Scientist: The starting design is a 63-residue minibinder against endoribonuclease YbeY from Betaproteobacteria.

The target is: MSSNSKLLIDIQTASPAIEAALKKIASSALIKKWIKAATPLSGLLTLRFVNSTEGKKLNAAFRKKHYATNVLTFPYEHSKSALSADIIFCLPVIRKEAKEQGKTVKAHLAHLIVHGCLHAQGFDHEHEKETKKMEKLEVALLKKLGFTDPYLTTQ

The binder starts as: MDDNYTEEEFEFFKKYLKENGIEPVAYDSSGKKIILDEELLRIMFLIVRLSGMYEEFKKFKEQ

In silico complex, binder last:
């Protein structure tokens, strides 16, 4: 039995088309399993898979400032007592990246979910040393979930 | 996400963030920390309005 501390997970899809596409990649139960493996805190995480209109709005604002828009993590609180964050995913971009990198969409999505969960908890990698630390944690978590190292170059 | 909010609501959202010690930041997939200017902060507000955090924000506002 889990403790009284619980992680509430809200998975939102912005259209029936996005919902159908996501279900072909992973069930909600599987996605929640990935999130819980990466997130040992209690609180609330909202994962939103945007539609094309929302994606264009994010691109117009974030990409003109040179930020990537495949996943955006908005960490609100990550103290010991509570976690609160929103994580925004652009599934068409994620699909394109998976194809370009020779990965299954499932493996790429799992990596980005774990990545977003770590940022929700306050991890960053603005420096090379912190980058390696976060990447090692991601690899370890993904291995436990049955995925290979996402940082291996396969071309 | 649409822009159907008032400037008063947005100003209260900014006050809420400050009073609760919530930094106006985001992270992209490269791990780059994004300091949210007003334009990006308005997008954050639109996202919050779709999340469970908005219900907590509304409760705070009412008290």
């Amino acid at each position: 039995m889990s403790s009284n501390s619980k992680l509430l997970i809200d998975i939102q899809t912005a259209s029936p088309a996005i919902e159908a596409a996501l279900k072909k990649i992973a069930s909600s139960a599987l996605i929640k399993k990935w999130i819980k493996a990466a997130t040992p805190l209690s609180g609330l995480l909202t994962l939103r898979f945007v539609n094309s209109t929302e994606g264009k709005k994010l691109n117009a604002a974030f990409r003109k400032k040179h930020y990537a828009t495949n996943v955006l993590t908005f960490p609100y609180e990550h103290s010991k007592s509570a976690l609160s964050a929103d994580i925004i995913f652009c599934l068409p971009v994620i699909r394109k990246e998976a194809k370009e990198q020779g990965k299954t969409v499932k493996a790429h999505l799992a990596h980005l979910i774990v990545h977003g969960c770590l940022h929700a908890q306050g991890f960053d990698h603005e420096h090379e040393k912190e980058t390696k630390k976060m990447e090692k944690l991601e690899v370890a978590l993904l291995k436990k979930l049955g995925f290979t190292d996402p940082y291996l170059t396969t071309q | 996400m649409d822009d159907n909010y008032t400037e008063e609501e947005f100003e209260f959202f900014k006050k809420y963030l400050k009073e609760n010690g919530i930094e106006p930041v985001a992270y992209d997939s490269s791990g780059k920390k994004i300091i949210l200017d007003e334009e990006l902060l308005r997008i954050m507000f639109l996202i919050v309005r779709l999340s469970g955090m908005y219900e907590e924000f509304k409760k705070f506002k009412e008290q």

How does it sit?

Colleague: Its first strand pairs with the target's strand at Thr73, and its second helix lies across target Phe62, Phe74 and Tyr76. These structures and all effects on binding are computed, not measured.

Scientist: The first mutant has Y27V and I34G. Binder Tyr27 pairs with target Thr73 and touches Pro75, His119 and Asp124; binder Ile34 rests on target Phe62 and Tyr67. Should it bind worse than the start?

Colleague: Yes, it is predicted to bind far worse, and no reliable bound arrangement emerges. Shrinking both side chains probably removes too much packing, though their shares can't be separated.

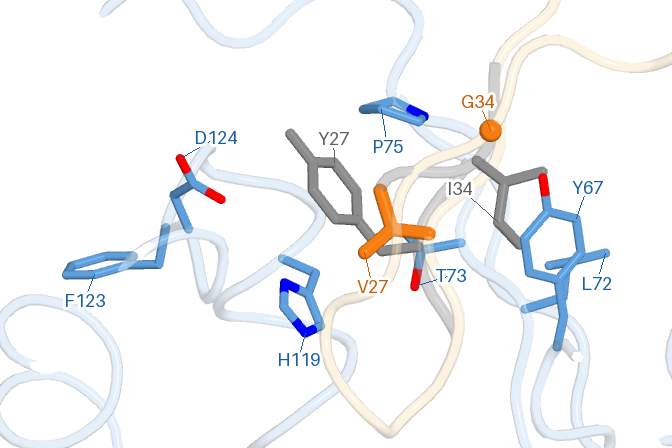
Y27V and I34G near target Tyr67, Pro75 and His119, with old side chains gray, new ones orange and target residues blue. The close-ups each come from a single predicted structure, whose polar contacts are dashed; some don't hold up in repeat predictions, and the text doesn't count them.

Scientist: Binder Met44, in the second helix, touches target Phe74 and Tyr76. Would M44L improve the binder?

Colleague: Probably not; predicted binding is worse. Leucine keeps Phe74 but loses Tyr76, perhaps because spanning both rings takes methionine's longer, flexible chain.

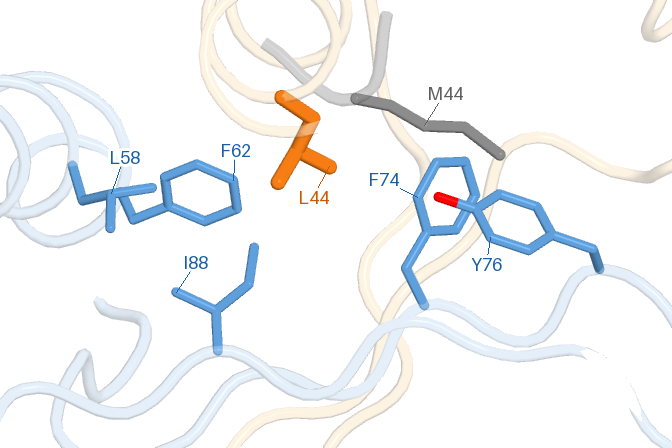
M44L beside target Phe74 and Tyr76.

Scientist: Binder Lys33 grazes target Glu126, and binder Glu39 forms salt bridges with target Lys64 and Lys65. What do K33R and E39L do to affinity?

Colleague: They are predicted to lower it. Arg33 still only grazes, while Leu39 trades both bridges for contact with target Ala61. Lost charge pairing is a plausible cause, but the mutations come together.

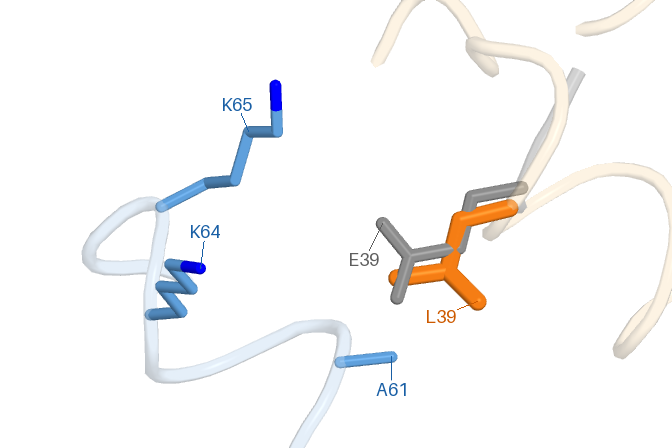
E39L beside target Ala61, Lys64 and Lys65.

Scientist: Binder Asp37, in a loop, pairs with target Lys65; binder Lys58 has no lasting target contact. Is D37N with K58E better, worse or the same?

Colleague: Worse, by prediction. Neutral Asn37 only brushes Lys65, and Glu58 stays off the target. The missing salt bridge may matter, as may another lost between binder Asp3 and target Lys57.

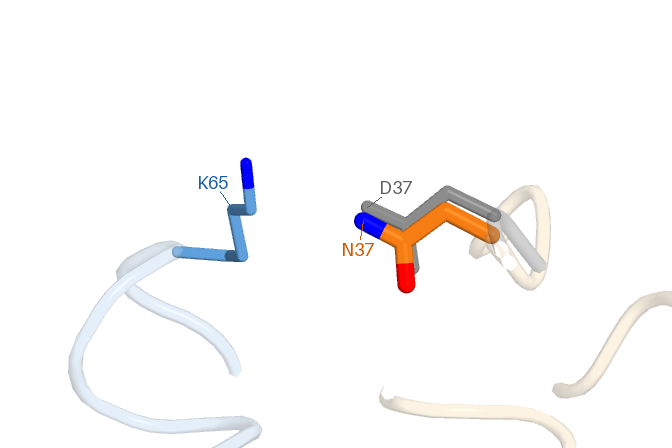
D37N beside target Lys65.

Scientist: Binder Ile34, on the second strand, lies against target Phe62 and Tyr67. Does I34L tighten or loosen binding?

Colleague: It loosens it in the model. Leucine touches both rings too, so the local contacts don't explain this, though binder Glu39 loses its bridge to target Lys65.

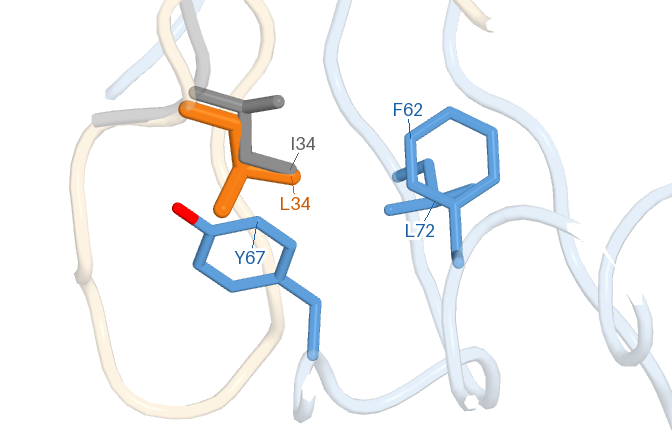
I34L beside target Phe62 and Tyr67.

Scientist: Binder Leu40 contacts target Ala61, Phe62 and Lys65, while binder Gly52, in the third helix, hardly reaches target Leu44. Would you expect L40Q with G52Q to destabilise the complex?

Colleague: No, it is predicted to be stabilised, and this becomes the running best. Gln40 keeps Ala61 and Phe62 and hydrogen-bonds to Ala61's backbone. Gln52 bonds to target Thr46 and the backbones of Leu8 and Leu45, also touching Asp10 and Leu44. Amides both donate and accept hydrogen bonds, which probably suits this exposed backbone; either mutation could contribute.

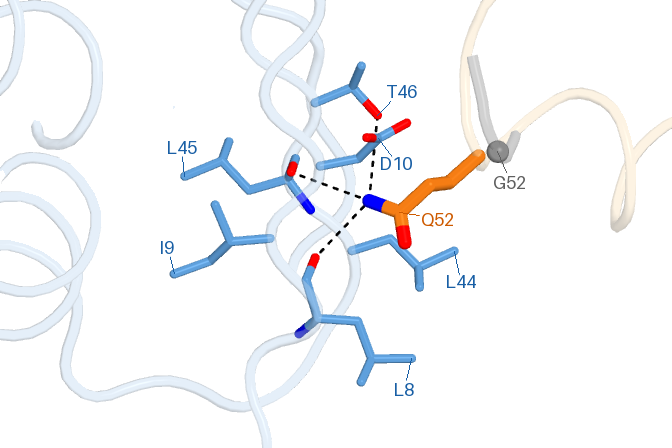
G52Q among target Leu8, Asp10, Leu44, Leu45 and Thr46.

Scientist: Binder Leu46, in the second helix, now lacks a steady target contact. Should L46M bind worse than the running best?

Colleague: No, it is expected to bind better, and it is kept. Met46 merely skims target Lys57, which explains little. The gain may be indirect, as binder Met1 now touches Lys57 and binder Leu36 regains target Phe74.

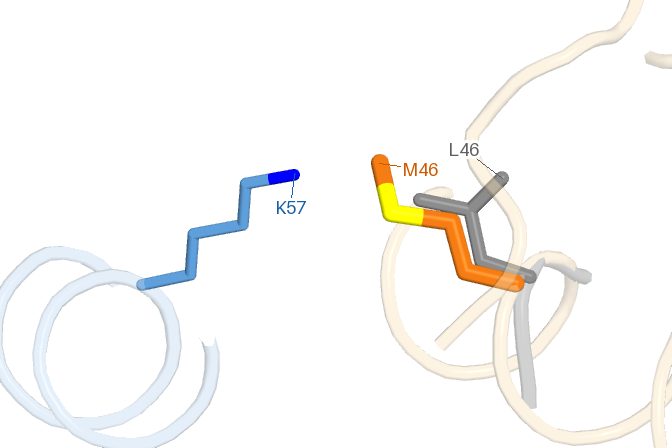
L46M beside target Lys57.

Scientist: Binder Asp28 and Gln40 hydrogen-bond to the target backbone at Ala68 and Ala61, respectively. Would D28L with Q40I make a better binder?

Colleague: Probably not; the prediction is far worse. Leu28 meets target Phe62 and Tyr67, and Ile40 meets Phe62 and Lys65. Neither side chain can hydrogen-bond, and greasy contact apparently doesn't compensate.

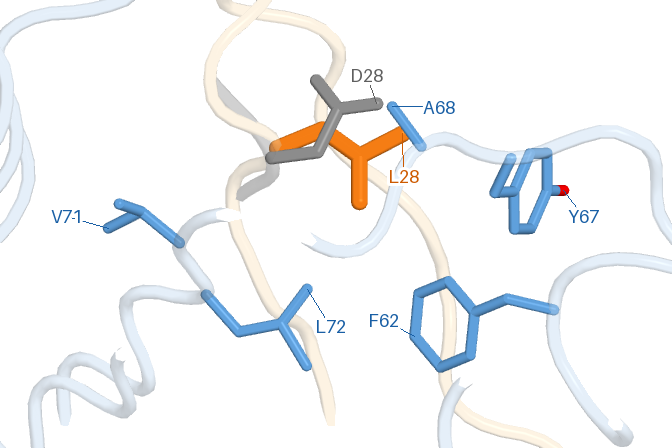
D28L near target Phe62, Tyr67 and Ala68.

Scientist: Binder Ser29, in a loop, bonds to target Asn70 and His115; binder Ile43 touches target Leu58, Ala61 and Phe62. How do S29G and I43V affect affinity?

Colleague: They raise predicted affinity, so both join the running best. Gly29 keeps the His115 bond and pairs backbone to backbone with target Val71, while Val43 retains only Phe62. Glycine may let the loop settle closer, although its effect isn't isolated.

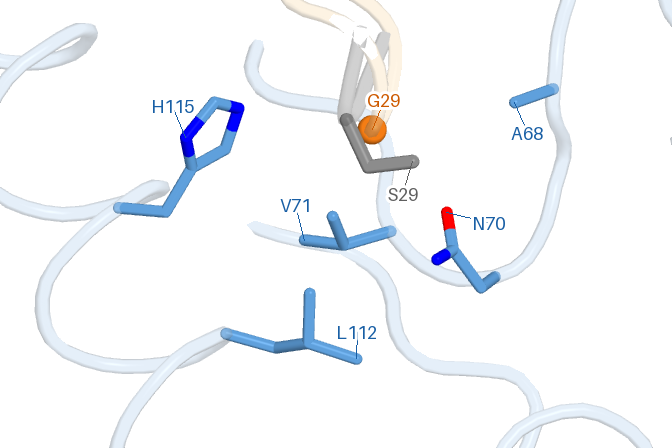
S29G near target Asn70, Val71 and His115.

Scientist: Given those bonds from binder Gly29 to target Val71 and His115, is G29M better, worse or the same?

Colleague: Far worse, as modelled. Methionine contacts target Val71, His111, Leu112 and His115, but both backbone bonds disappear, as does binder Asp28's hold on target Ala68. Its bulk probably displaces the loop.

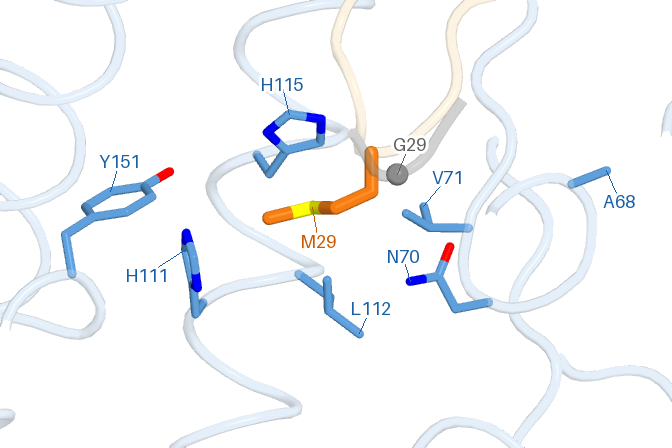
G29M among target Val71, His111, Leu112 and His115.

Scientist: Binder Val25, on the first strand, leans on target Pro75. With V25L, is binding tighter or looser?

Colleague: Seemingly neither, by prediction, so valine stays. Leucine makes the same contact, and its extra carbon appears to add nothing.

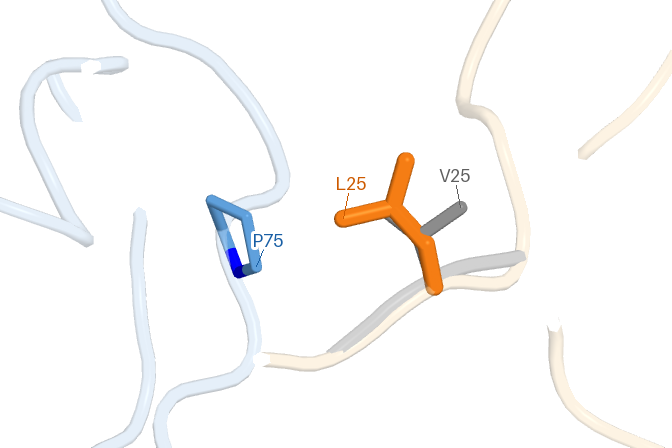
V25L beside target Pro75.

Scientist: Next door, binder Ala26 touches target Phe74. Would A26V destabilise the complex?

Colleague: Yes, that is the prediction. Valine reaches target Phe62 and Leu72 as well, but binder Asp28 shifts from target Tyr67 to Arg63, and binder Asp3 loses its salt bridge. A larger side chain may wedge a snug interface out of position.

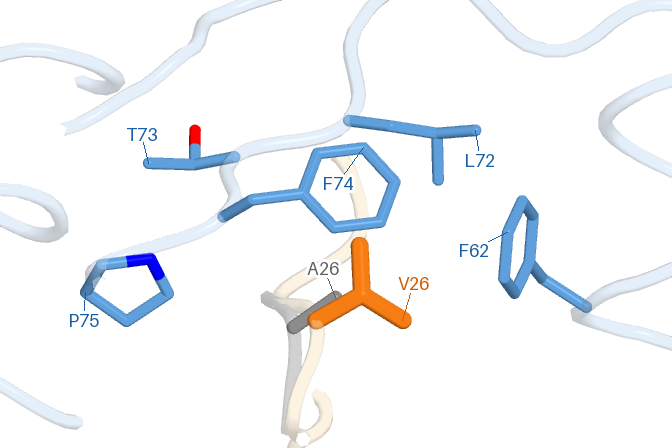
A26V near target Phe62, Leu72 and Phe74.

Scientist: Binder Val25 touches target Pro75, and binder Glu39 now contacts target Ala61 and bridges to Lys65. Should V25G with E39D bind worse than the running best?

Colleague: Yes, far worse in the model. Gly25 only brushes the target strand, and the shorter Asp39 loses the bridge. Glycine might also loosen the binder's own strand.

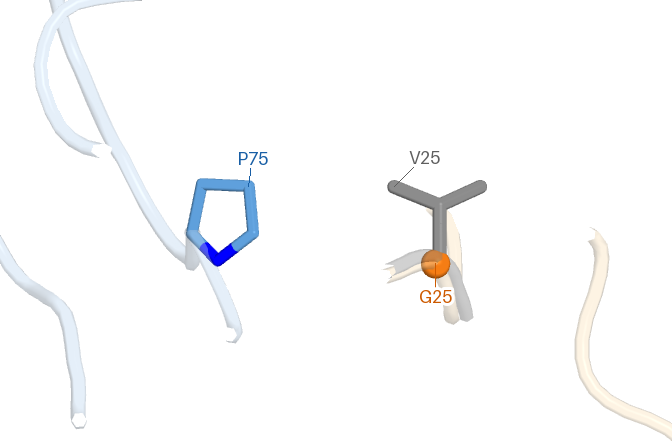
V25G beside target Pro75.

Scientist: Binder Asp28 touches target Tyr67 and bonds to Ala68 and His115; binder Asp37 pairs with target Lys65. Would D28L with D37E help?

Colleague: Probably not; computed binding is worse. Leu28 keeps only Tyr67, and Glu37 finds no steady partner despite retaining the charge. Both lost polar contacts may count.

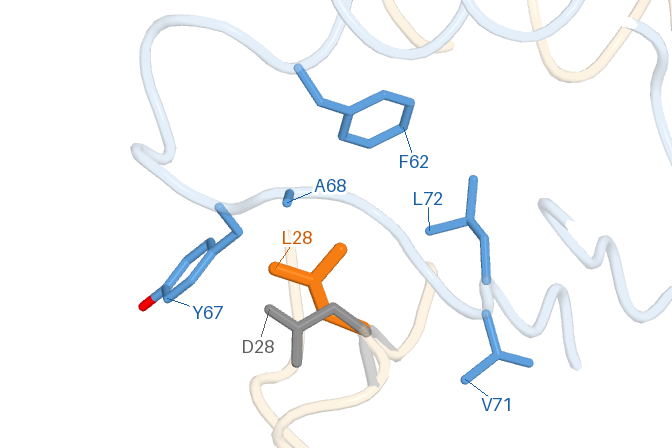
D28L near target Tyr67 and Ala68.

Scientist: Binder Asp28 and Gln40 still hold the target backbone at Ala68 and Ala61. What do D28I and Q40D do to affinity?

Colleague: They sharply lower predicted affinity. Ile28 moves to target Thr69 and Leu72, and Asp40 keeps only Phe62. Losing both backbone bonds probably hurts; unlike glutamine, charged aspartate cannot donate to a carbonyl.

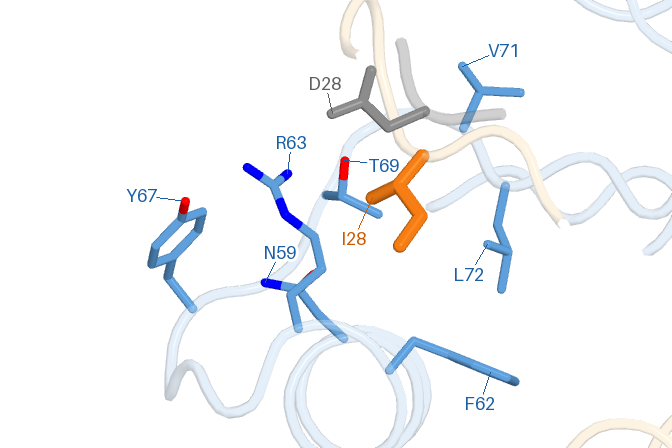
D28I near target Tyr67, Thr69 and Leu72.

Scientist: Binder Glu39 contacts target Ala61 and Lys65, while binder Leu50 rests on target Arg48 and bonds through its backbone to Gln12. Is E39D with L50I better, worse or the same?

Colleague: About the same, by prediction, so neither is kept. Ile50 preserves both contacts, while Asp39 scarcely reaches its partners. This suggests V25G drove the earlier large loss, unless Ile50 masks a cost here.

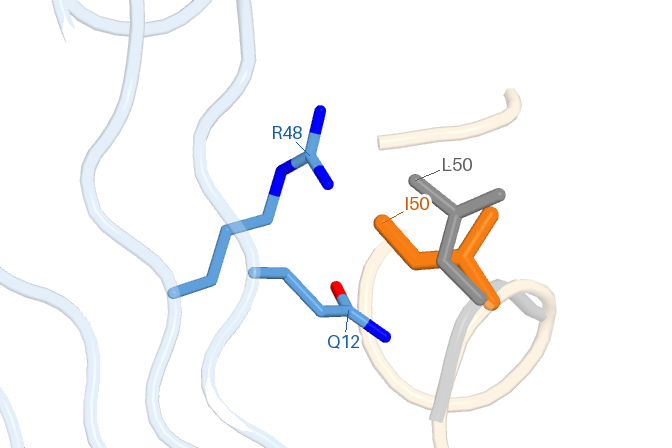
L50I beside target Gln12 and Arg48.

Scientist: Which design is best overall?

Colleague: The one carrying S29G, L40Q, I43V, L46M and G52Q. It is predicted to bind far better than the start, with a confidently modelled interface.

Its sequence is: MDDNYTEEEFEFFKKYLKENGIEPVAYDGSGKKIILDEEQLRVMFMIVRLSQMYEEFKKFKEQ

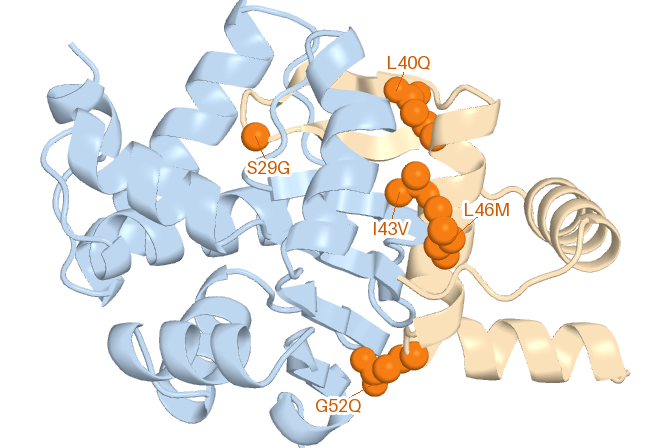
The final complex, with the target pale blue, the binder pale orange and side chains that differ from the start as orange spheres.

Scientist: What does this target want from a binder?

Colleague: The predictions favor hydrogen bonds to the target's backbone, made by the side chains of binder Asp28, Gln40 and Gln52 and the backbones of Tyr27 and Gly29, though most of that evidence comes from paired mutations. Against the target's aromatic rings they favor closely fitted hydrophobic residues: small Ala26, branched Ile34 and flexible Met44. They also favor methionine at binder position 46, valine or leucine at 25, and acidic residues at 37 and 39 facing target Lys65.

They argue against bulk at binder positions 26 and 29 and, less cleanly, against hydrophobic replacements for Asp28 or stripping down positions 25, 27 and 34. Extra packing seems a poor trade when it costs backbone hydrogen bonds.